# Tuning an antibody against the RNA-binding protein KhpA

Our target is KhpA, an RNA-binding protein from an unclassified member of the Elusimicrobiota. We may be looking at just one domain of it.

Target sequence: MKEAMCYLLNNLLEKREQAEIEYEEQGSISRFKIKVDPADRGKIIGKDGKIIRSLRNIFSIVGRKNNKKVFIEIV

Starting antibody Fv: VH: EVQLQQSGAELVKPGASVKLSCKASGYDILFYPMHWVKQRPGRGLEWIGRINPFFDFTKYNLKFKSKATLTVDKPSSTAYMQLSSLTSEDSAVYYCARKYNLLISVLAYWGQGTTLTVSS VL: QAVVTQESALTTSPGETVTLTCRSSTGAITTSNYANWVQEKPRHLFTGLIGGTSNRLPGVPARFSGSLIGNKAALTITGAQTEDEAIYFCALYGGTRYVFGGGTKLTVL

Computed backbone of the complex, before any changes:
């Protein structure tokens, strides 16, 4: 799960040096918080939110396999 | 509880290298960049650099770019700073430190410091 | 690059209000500089106080507040206490890097 997020963001973002990611688990909840350079914000959200929705769907599926509810927040 | 435990004091000769360590506990070191800071008496604090192990990026203060090398060993949750070609100007207390979180930028969590003395 | 300047020393008394300031050589400090403050007590004990100009960390006493005053960032201690005797560092944050000031030694007598 963490490695998949690393792979996706490294291929999606242009200004990775400016990017930060936080991960926290509390019980059955896993939360990713992602801060990116303003120039990359549109890349992670995508047209009509399609990219961020796809990320949330993928990690929701992976989370269920590990008994985790996964939240992804773009800050 | 977030804790940063640094290695003990070092006494070294000019021209040598030293590797300082910072063991992190209470969080996953992969997700939080580690900062390194130099303190000399009467000279305040100098930011040396940070390492972001998630994106495998390291950013240095230009003053320290040829002096310091930052690495992280994730299995041991330990960050390292190697200082090379030591001179008396490198005698200082060195800290590892971490931001509170993404939103609040203050270095909230500090190691206890490692005193480095470079003496002939 | 930027030089961050602080008062080298200030003296106050218990119960008094004291304001420490932080100035940048490159211009006025704004919210975009994310001014932050740390406290150093004896034996290299560092504690984060305030980030993003005014956001006090959990556990930091309410007497500590951060603000912008004119072209400077400010740390105000309303009702100073003897345990507030320490060195206070201001820093500006640029998204990856910090630029620290020289620190202010606050004496409480």
């Amino acid at each position: 799960m963490k490695e998949a997020m690393c792979y996706l963001l490294n291929n999606l973002l242009e200004k990775r040096e400016q990017a930060e990611i936080e991960y926290e688990e509390q019980g059955s909840i896993s939360r990713f918080k992602i801060k990116v350079d303003p120039a990359d914000r549109g890349k992670i959200i995508g047209k009509d939110g399609k990219i961020i929705r796809s990320l949330r769907n993928i990690f929701s599926i992976v989370g269920r396999k590990n008994n985790k509810k996964v939240f992804i927040e773009i800050v | 509880e977030v804790q940063l435990q640094q290695s003990g004091a070092e006494l070294v000769k000019p021209g040598a290298s030293v590797k300082l360590s910072c063991k992190a506990s209470g969080y996953d070191i992969l997700f939080y960049p580690m900062h390194w800071v130099k303190q000399r008496p009467g000279r305040g604090l100098e930011w040396i650099g940070r390492i972001n192990p998630f994106f495998d990026f390291t950013k240095y203060n230009l003053k320290f770019k040829s002096k310091a090398t930052l690495t992280v060993d994730k299995p041991s949750s330990t960050a390292y700073m190697q200082l090379s070609s030591l001179t008396s100007e490198d005698s200082a207390v060195y800290y590892c430190a971490r931001k509170y979180n993404l939103l609040i930028s203050v270095l909230a969590y500090w190691g206890q410091g490692t005193t480095l003395t470079v003496s002939s | 690059q930027a030089v961050v300047t602080q008062e080298s020393a200030l003296t106050t008394s218990p119960g008094e209000t004291v304001t420490l300031t932080c100035r940048s050589s490159t211009g006025a400090i704004t919210t975009s500089n994310y001014a932050n403050w740390v406290q150093e007590k004896p034996r290299h004990l560092f504690t984060g106080l305030i980030g993003g100009t005014s956001n006090r960390l959990p556990g930091v006493p309410a007497r500590f507040s951060g603000s912008l005053i004119g072209n400077k960032a400010a740390l105000t201690i309303t009702g100073a206490q003897t345990e507030d005797e320490a060195i206070y560092f201001c820093a500006l944050y640029g998204g990856t890097r910090y630029v620290f000031g020289g620190g202010t030694k606050l004496t409480v007598l």

The site spans helical residues, including K2, C6, L9, R16 and E17, and strand residues, including E20 through Y23, K33 and K35. Antibody residues carry H: for the heavy chain or L: for the light, and target residues have no prefix. Numbering runs sequentially along each chain, not by an antibody convention.

Every structure and outcome here is computed, and nothing is measured. We compare each variant with the current lead, initially the starting antibody.

## H:F54E/H:F55Y/L:T96Y

In CDR-H2, H:F54 rests on M5, C6 and I21, and H:F55 on L9, L13, R16 and A19. L:T96, in CDR-L3, grazes E17 and Q18.

I'd call this a heavy loser for predicted binding. No reliable pose emerges, and a carboxylate probably suits that greasy patch poorly.

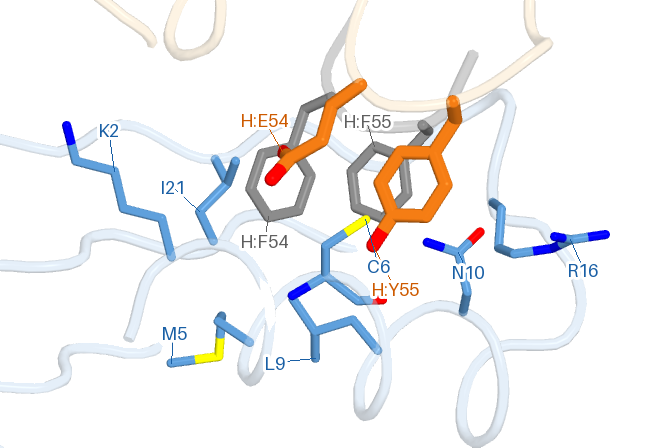
H:F54E/H:F55Y near M5, C6 and L9, overlaid on the earlier pose, with old side chains gray, new ones orange and target residues blue. Only one of the repeated predictions is pictured each time, with dashes for its possible hydrogen bonds; the text counts only contacts that most of the models share.

## H:K99G/H:N101K/H:L102Y

Now to CDR-H3. H:K99 forms a salt bridge with E20, and H:N101 brushes E22. H:L102 lies against E20, E22, K33 and K35, its backbone hydrogen-bonding to E22.

Were the binder to adopt these, we would expect a large loss of binding. The placement is uncertain, but glycine cannot supply the salt bridge, which may matter.

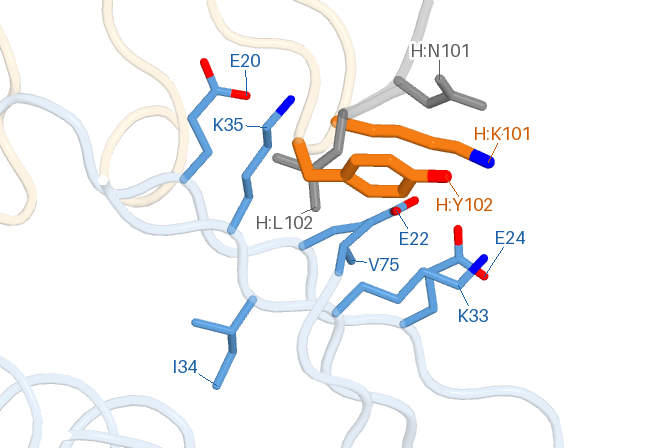
H:N101K/H:L102Y beside E22, K33 and K35.

## H:P33Y/H:K99H/H:L102Y

H:P33, in CDR-H1, touches E20, as do H:K99 and H:L102.

Predicted affinity falls steeply, and the complex is poorly defined. Mostly neutral histidine is a weak stand-in for lysine, and the tyrosines may crowd E20.

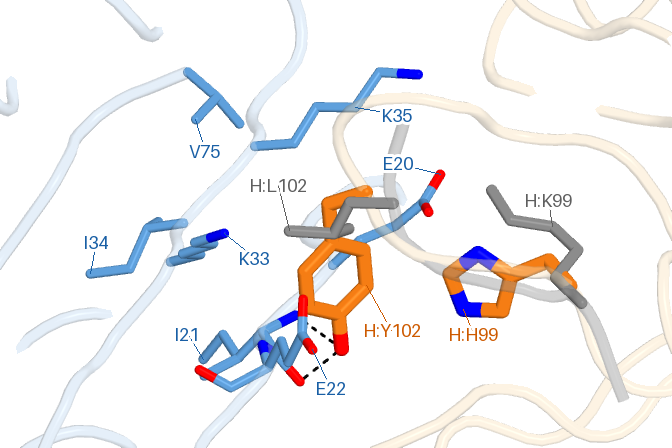
H:K99H/H:L102Y around E20, E22 and K33.

## H:F31S/H:Y32H/H:L102W

In CDR-H1, H:F31 covers K2, I21, Y23 and F32, while H:Y32 meets E22. H:L102 sits on the strands.

In the model, this variant performs far worse than the current lead. Without a trustworthy pose, I can only suspect that serine covers too little or tryptophan needs too much room.

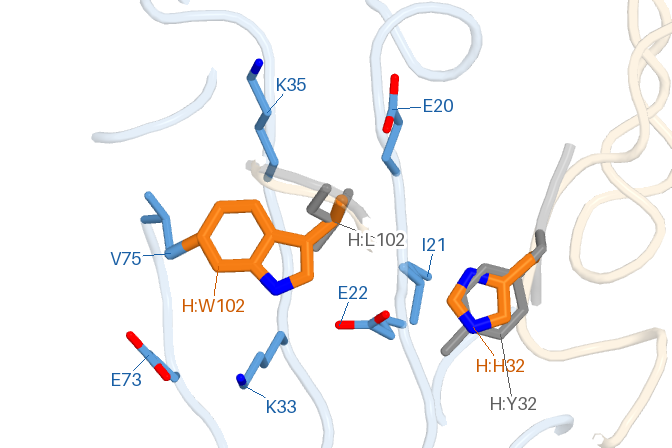
H:Y32H/H:L102W near E22, K33 and K35.

## H:F57N/H:K99T/H:N101S

H:F57, in CDR-H2, leans on R16 and E17. H:K99 pairs with E20, and H:N101 skims E22.

I'd call this a predicted loser, though less severe than the previous ones. Docking is uncertain, and losing the charge opposite E20 is again a plausible cause.

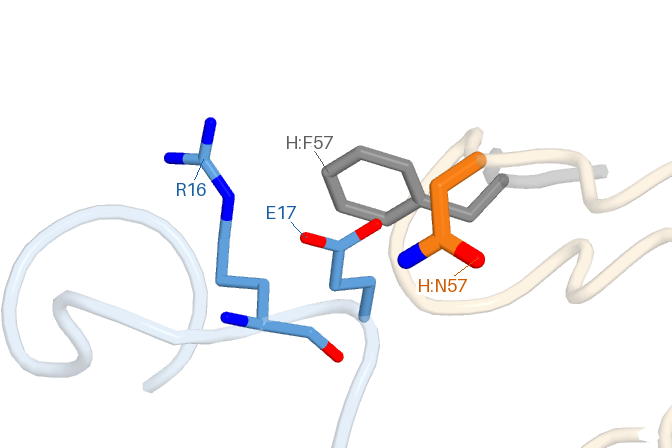
H:F57N beside R16 and E17.

## H:Y32A/H:F57I/L:Y93I

H:Y32 contacts E22, H:F57 contacts R16 and E17, and L:Y93, in CDR-L3, just reaches E20.

With these substitutions, the predicted result is improved binding, and all three carry forward into a new lead. H:I57 still rests on R16 and E17, so a ring seems unnecessary there. H:A32 and L:I93 make no lasting contact, and H:R50 loses its salt bridge to E20. These contacts don't explain the gain.

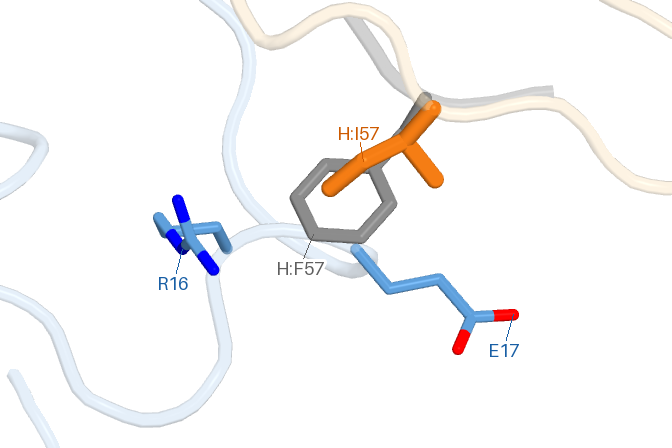
H:F57I against R16 and E17.

## H:K99H/H:N101R/H:L102H

H:K99 still pairs with E20, H:N101 grazes E22, and H:L102 packs along the strands.

Computed affinity drops sharply, with no settled pose. A positive charge at H:101 apparently cannot make up for replacing the lysine and leucine.

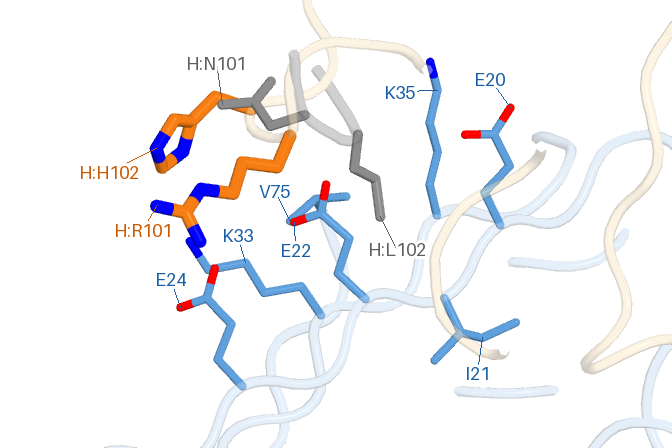
H:N101R/H:L102H near E22, K33 and K35, overlaid on the earlier pose.

## H:R50N/H:F55Y/H:K59R

In CDR-H2, H:R50 hydrogen-bonds to the backbone of E17, and H:K59 pairs with its carboxylate. H:F55 now touches L9, N10, R16, A19 and I21.

This variant is predicted to fare much worse than the current lead, and its orientation is unclear. Asparagine may be too short to reach E17, or the tyrosine hydroxyl may be awkward to bury.

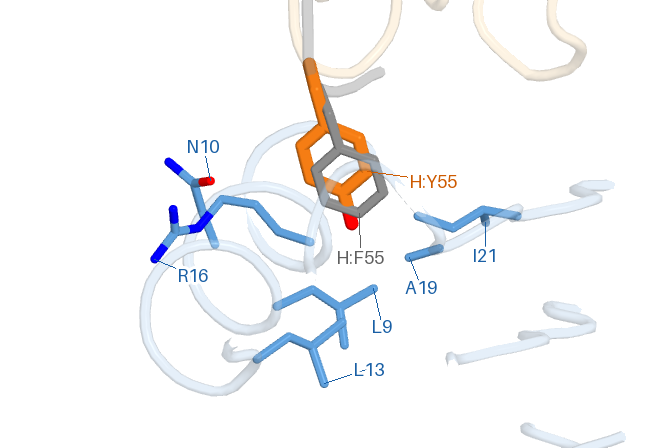
H:F55Y among L9, R16 and A19.

## H:F31W/H:I57R/H:K59H

H:F31 now lies over K2, I21, E22 and Y23. H:I57 touches R16 and E17, and H:K59 bridges to E17.

I'd call this a big loser in the predictions. No convincing complex forms. Arginine could repel R16, while histidine probably gives up the salt bridge.

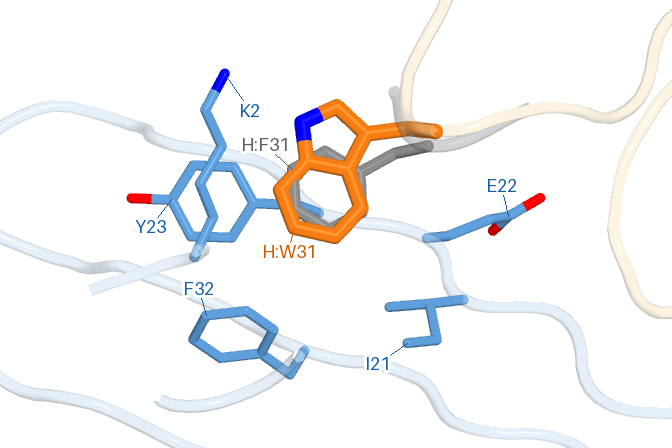
H:F31W beside K2, I21 and Y23.

## H:F31M/H:F55T/H:K59Q

Here we replace the ring over I21 and Y23, the ring by L9 and A19, and the lysine paired with E17.

Were the binder to take these on, modelled binding would weaken greatly. H:M31 keeps only K2 and I21, H:T55 keeps only R16, and H:Q59 hardly reaches E17. H:F54 leaves M5 but gains a backbone hydrogen bond to N10, H:L30 meets C6, and H:R50 regains E20. Those additions seem unable to repay the lost packing and charge.

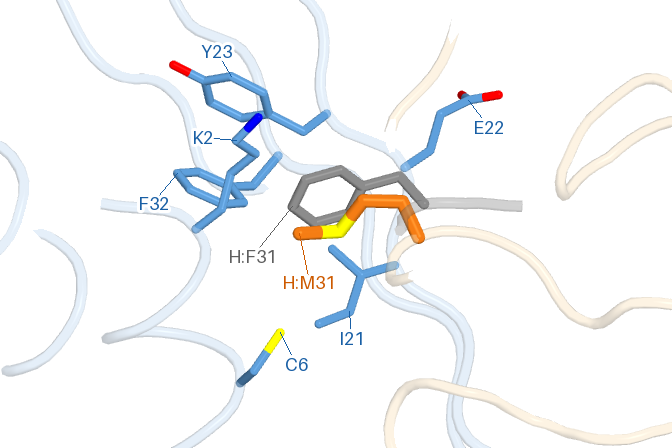
H:F31M near K2, I21 and Y23.

## H:F31Q/H:P33H/H:L102V

All three old residues touch the same strand: H:F31 at I21 through Y23, H:P33 at E20, and H:L102 at E20 and E22.

Expected affinity decreases markedly, and the model cannot place the antibody with confidence. Polar glutamine and shorter valine may cover this strand less well.

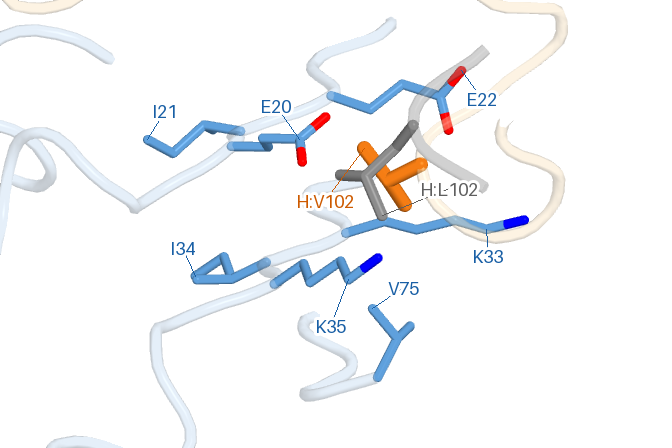
H:L102V facing E22, K33 and K35.

## H:F55Y/H:L102V/H:L103Y

H:F55 sits by L9 and A19, H:L102 reaches K33 and K35, and its neighbor H:L103 touches V75.

The variant performs far below the current lead in the prediction, with no dependable pose. Each substitution looks modest, but the fit may be too close for such changes in shape.

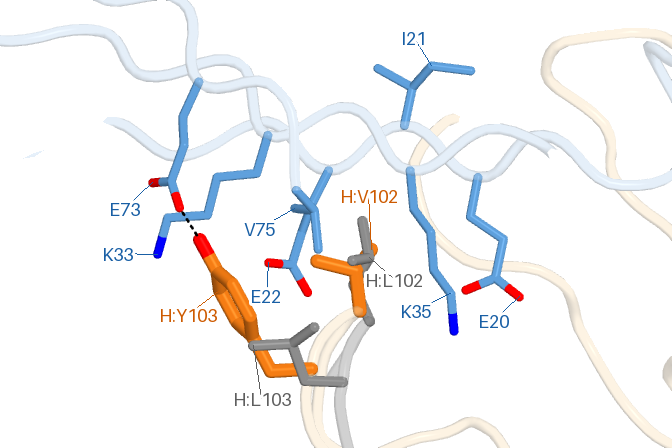
H:L102V/H:L103Y near K33, K35 and V75.

## H:F31I/H:N52S/H:F55Y

H:N52, in CDR-H2, hydrogen-bonds to the backbone of A19. H:F31 and H:F55 both touch I21.

I'd call this a major predicted loser. The geometry is unresolved, though serine may fall short of A19. H:F55Y recurs among the losses, but never alone, so its share is unknown.

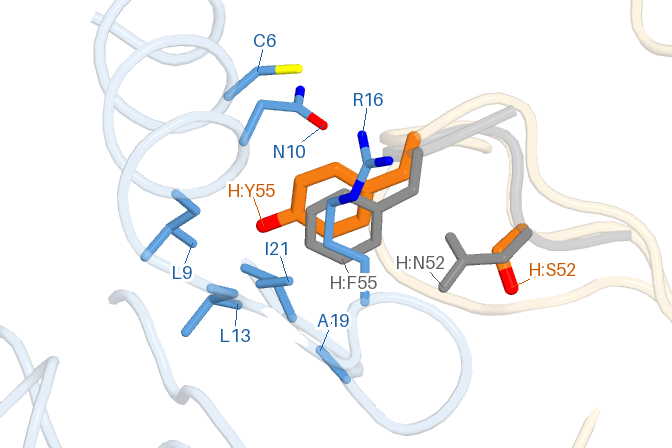
H:N52S/H:F55Y near L9, R16 and A19, overlaid on the earlier pose.

## H:F31N/H:F54V/H:I57W

H:F31 covers K2 and the strand, H:F54 covers M5, C6, L9 and I21, and H:I57 meets R16 and E17.

Adopting these would bring a large computed loss of binding. H:N31 hydrogen-bonds to K2 and the backbone of Y23, and H:V54 contacts K2, E3 and C6. H:W57 takes over L9, R16 and A19 from H:F55, which shifts to C6. H:R50 and L:T96 engage E20. Yet neither H:31 nor H:54 touches I21 now, suggesting that new polar contacts poorly replace hydrophobic packing.

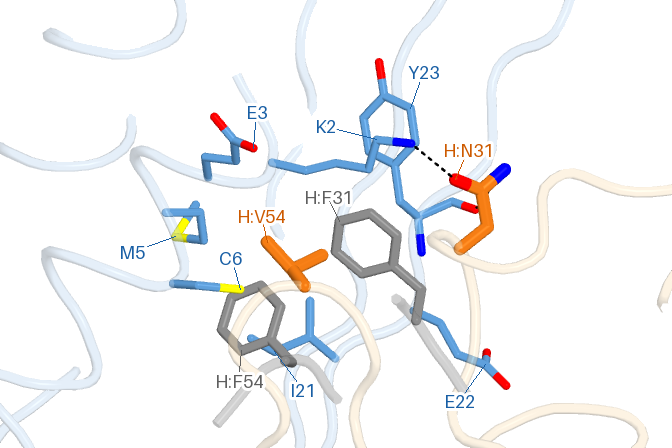
H:F31N/H:F54V around K2, C6 and Y23.

## H:F54W/H:I57Y/H:K59N

H:F54 occupies the patch between L9 and I21, H:I57 spans R16 and E17, and H:K59 pairs with E17.

Modelled affinity declines steeply. H:W54 trades L9 for K2, H:Y57 loses R16, and H:N59 scarcely touches E17, although H:R50 recovers E20. The missing E17 salt bridge is a likely contributor, and the new rings may fit less well.

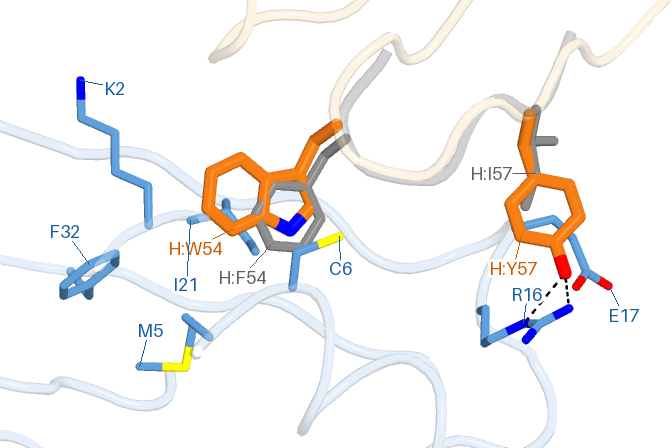
H:F54W/H:I57Y by M5, C6, E17 and I21.

## H:F31N/H:F55E/H:L102H

These replace a hydrophobic residue in each heavy-chain CDR: H:F31 by Y23, H:F55 by L9, and H:L102 by K33.

This variant is predicted to do far worse than the current lead. No clear binding mode appears, plausibly because polar groups are costly to bury on these surfaces.

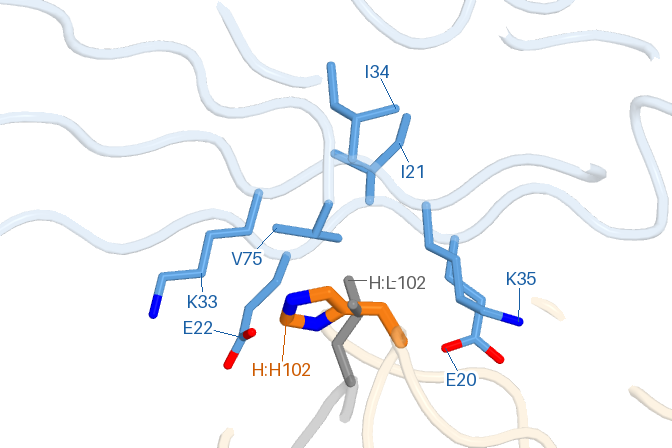
H:L102H beside E22, K33 and K35.

## H:P33G/H:F55H/H:I57N

H:P33 touches E20, while H:F55 and H:I57 share R16.

I'd call this a substantial loser for predicted binding. The pose is doubtful. Glycine may loosen CDR-H1, and the other substitutions make the surface facing R16 less hydrophobic.

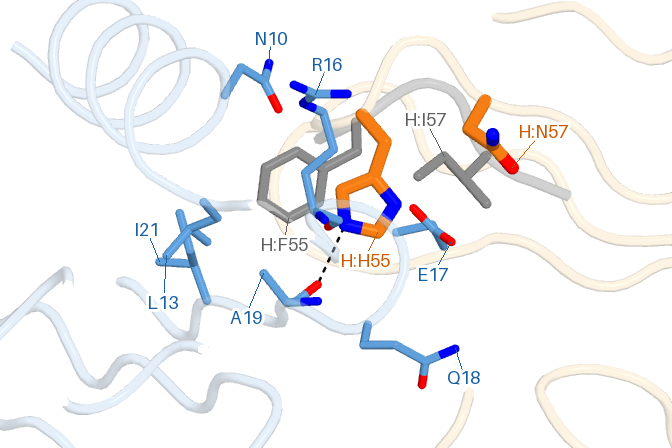
H:F55H/H:I57N near R16, E17 and A19.

## H:A32Y/L:G95D/L:T96I

Neither H:A32 nor L:G95, in CDR-L3, holds a steady contact, and L:T96 only brushes E17 and Q18.

Were the binder to take these on, we would expect better binding, so this becomes the current lead. The restored H:Y32 meets E22 again, L:I96 packs against E17 and Q18, and L:D95 hydrogen-bonds to Q18, though it lies near the like-charged E17. H:R50 regains E20 while H:P33 loses it. Extending the interface with its center intact probably helps, but we cannot credit any single substitution.

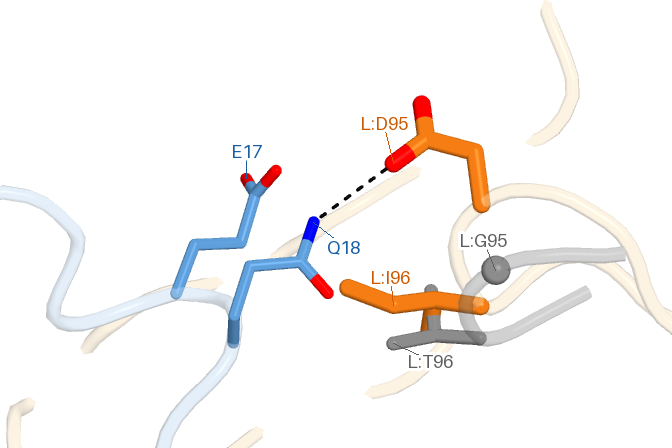
L:G95D/L:T96I against E17 and Q18.

## What this target asks of a binder

The best design overall carries H:F57I/L:Y93I/L:G95D/L:T96I, with H:Y32 back as it began. Its predicted binding is far better than the starting antibody's, and confidence in the modelled interface is moderate.

Final antibody Fv: VH: EVQLQQSGAELVKPGASVKLSCKASGYDILFYPMHWVKQRPGRGLEWIGRINPFFDITKYNLKFKSKATLTVDKPSSTAYMQLSSLTSEDSAVYYCARKYNLLISVLAYWGQGTTLTVSS VL: QAVVTQESALTTSPGETVTLTCRSSTGAITTSNYANWVQEKPRHLFTGLIGGTSNRLPGVPARFSGSLIGNKAALTITGAQTEDEAIYFCALIGDIRYVFGGGTKLTVL

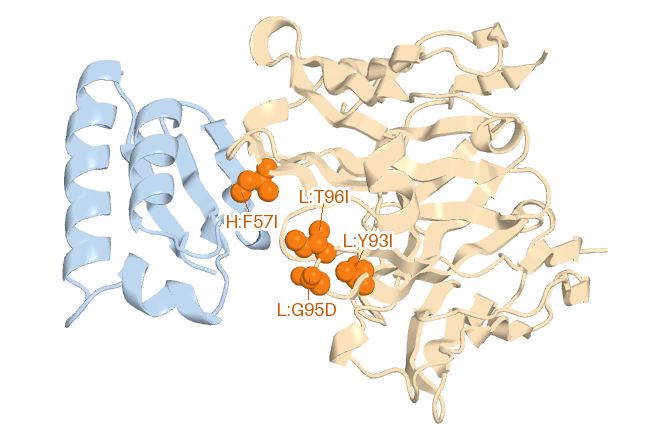
The final complex, with the target pale blue, the binder pale orange and side chains that differ from the start as orange spheres.

Because substitutions always come in groups, these lessons are inferences. The predictions favor phenylalanines at H:31, H:54 and H:55, covering the surface around I21 from Y23 to L9, and leucine at H:102, against E22, K33 and K35.

Around that center, they favor complementary charge: H:K99 and H:R50 for E20, H:K59 for E17, and H:D28 for K2. H:N52 supplies a hydrogen bond to the backbone of A19. The room for change appears to lie beside R16, E17 and Q18, where the favored design has isoleucines at H:57 and L:96 and a hydrogen-bonding aspartate at L:95.

What should we avoid? Every variant that replaces a central phenylalanine, H:L102, H:K59 or H:K99 is predicted to bind worse, even when the replacement looks conservative. The predictions favor leaving those side chains in place and adding contacts at the rim.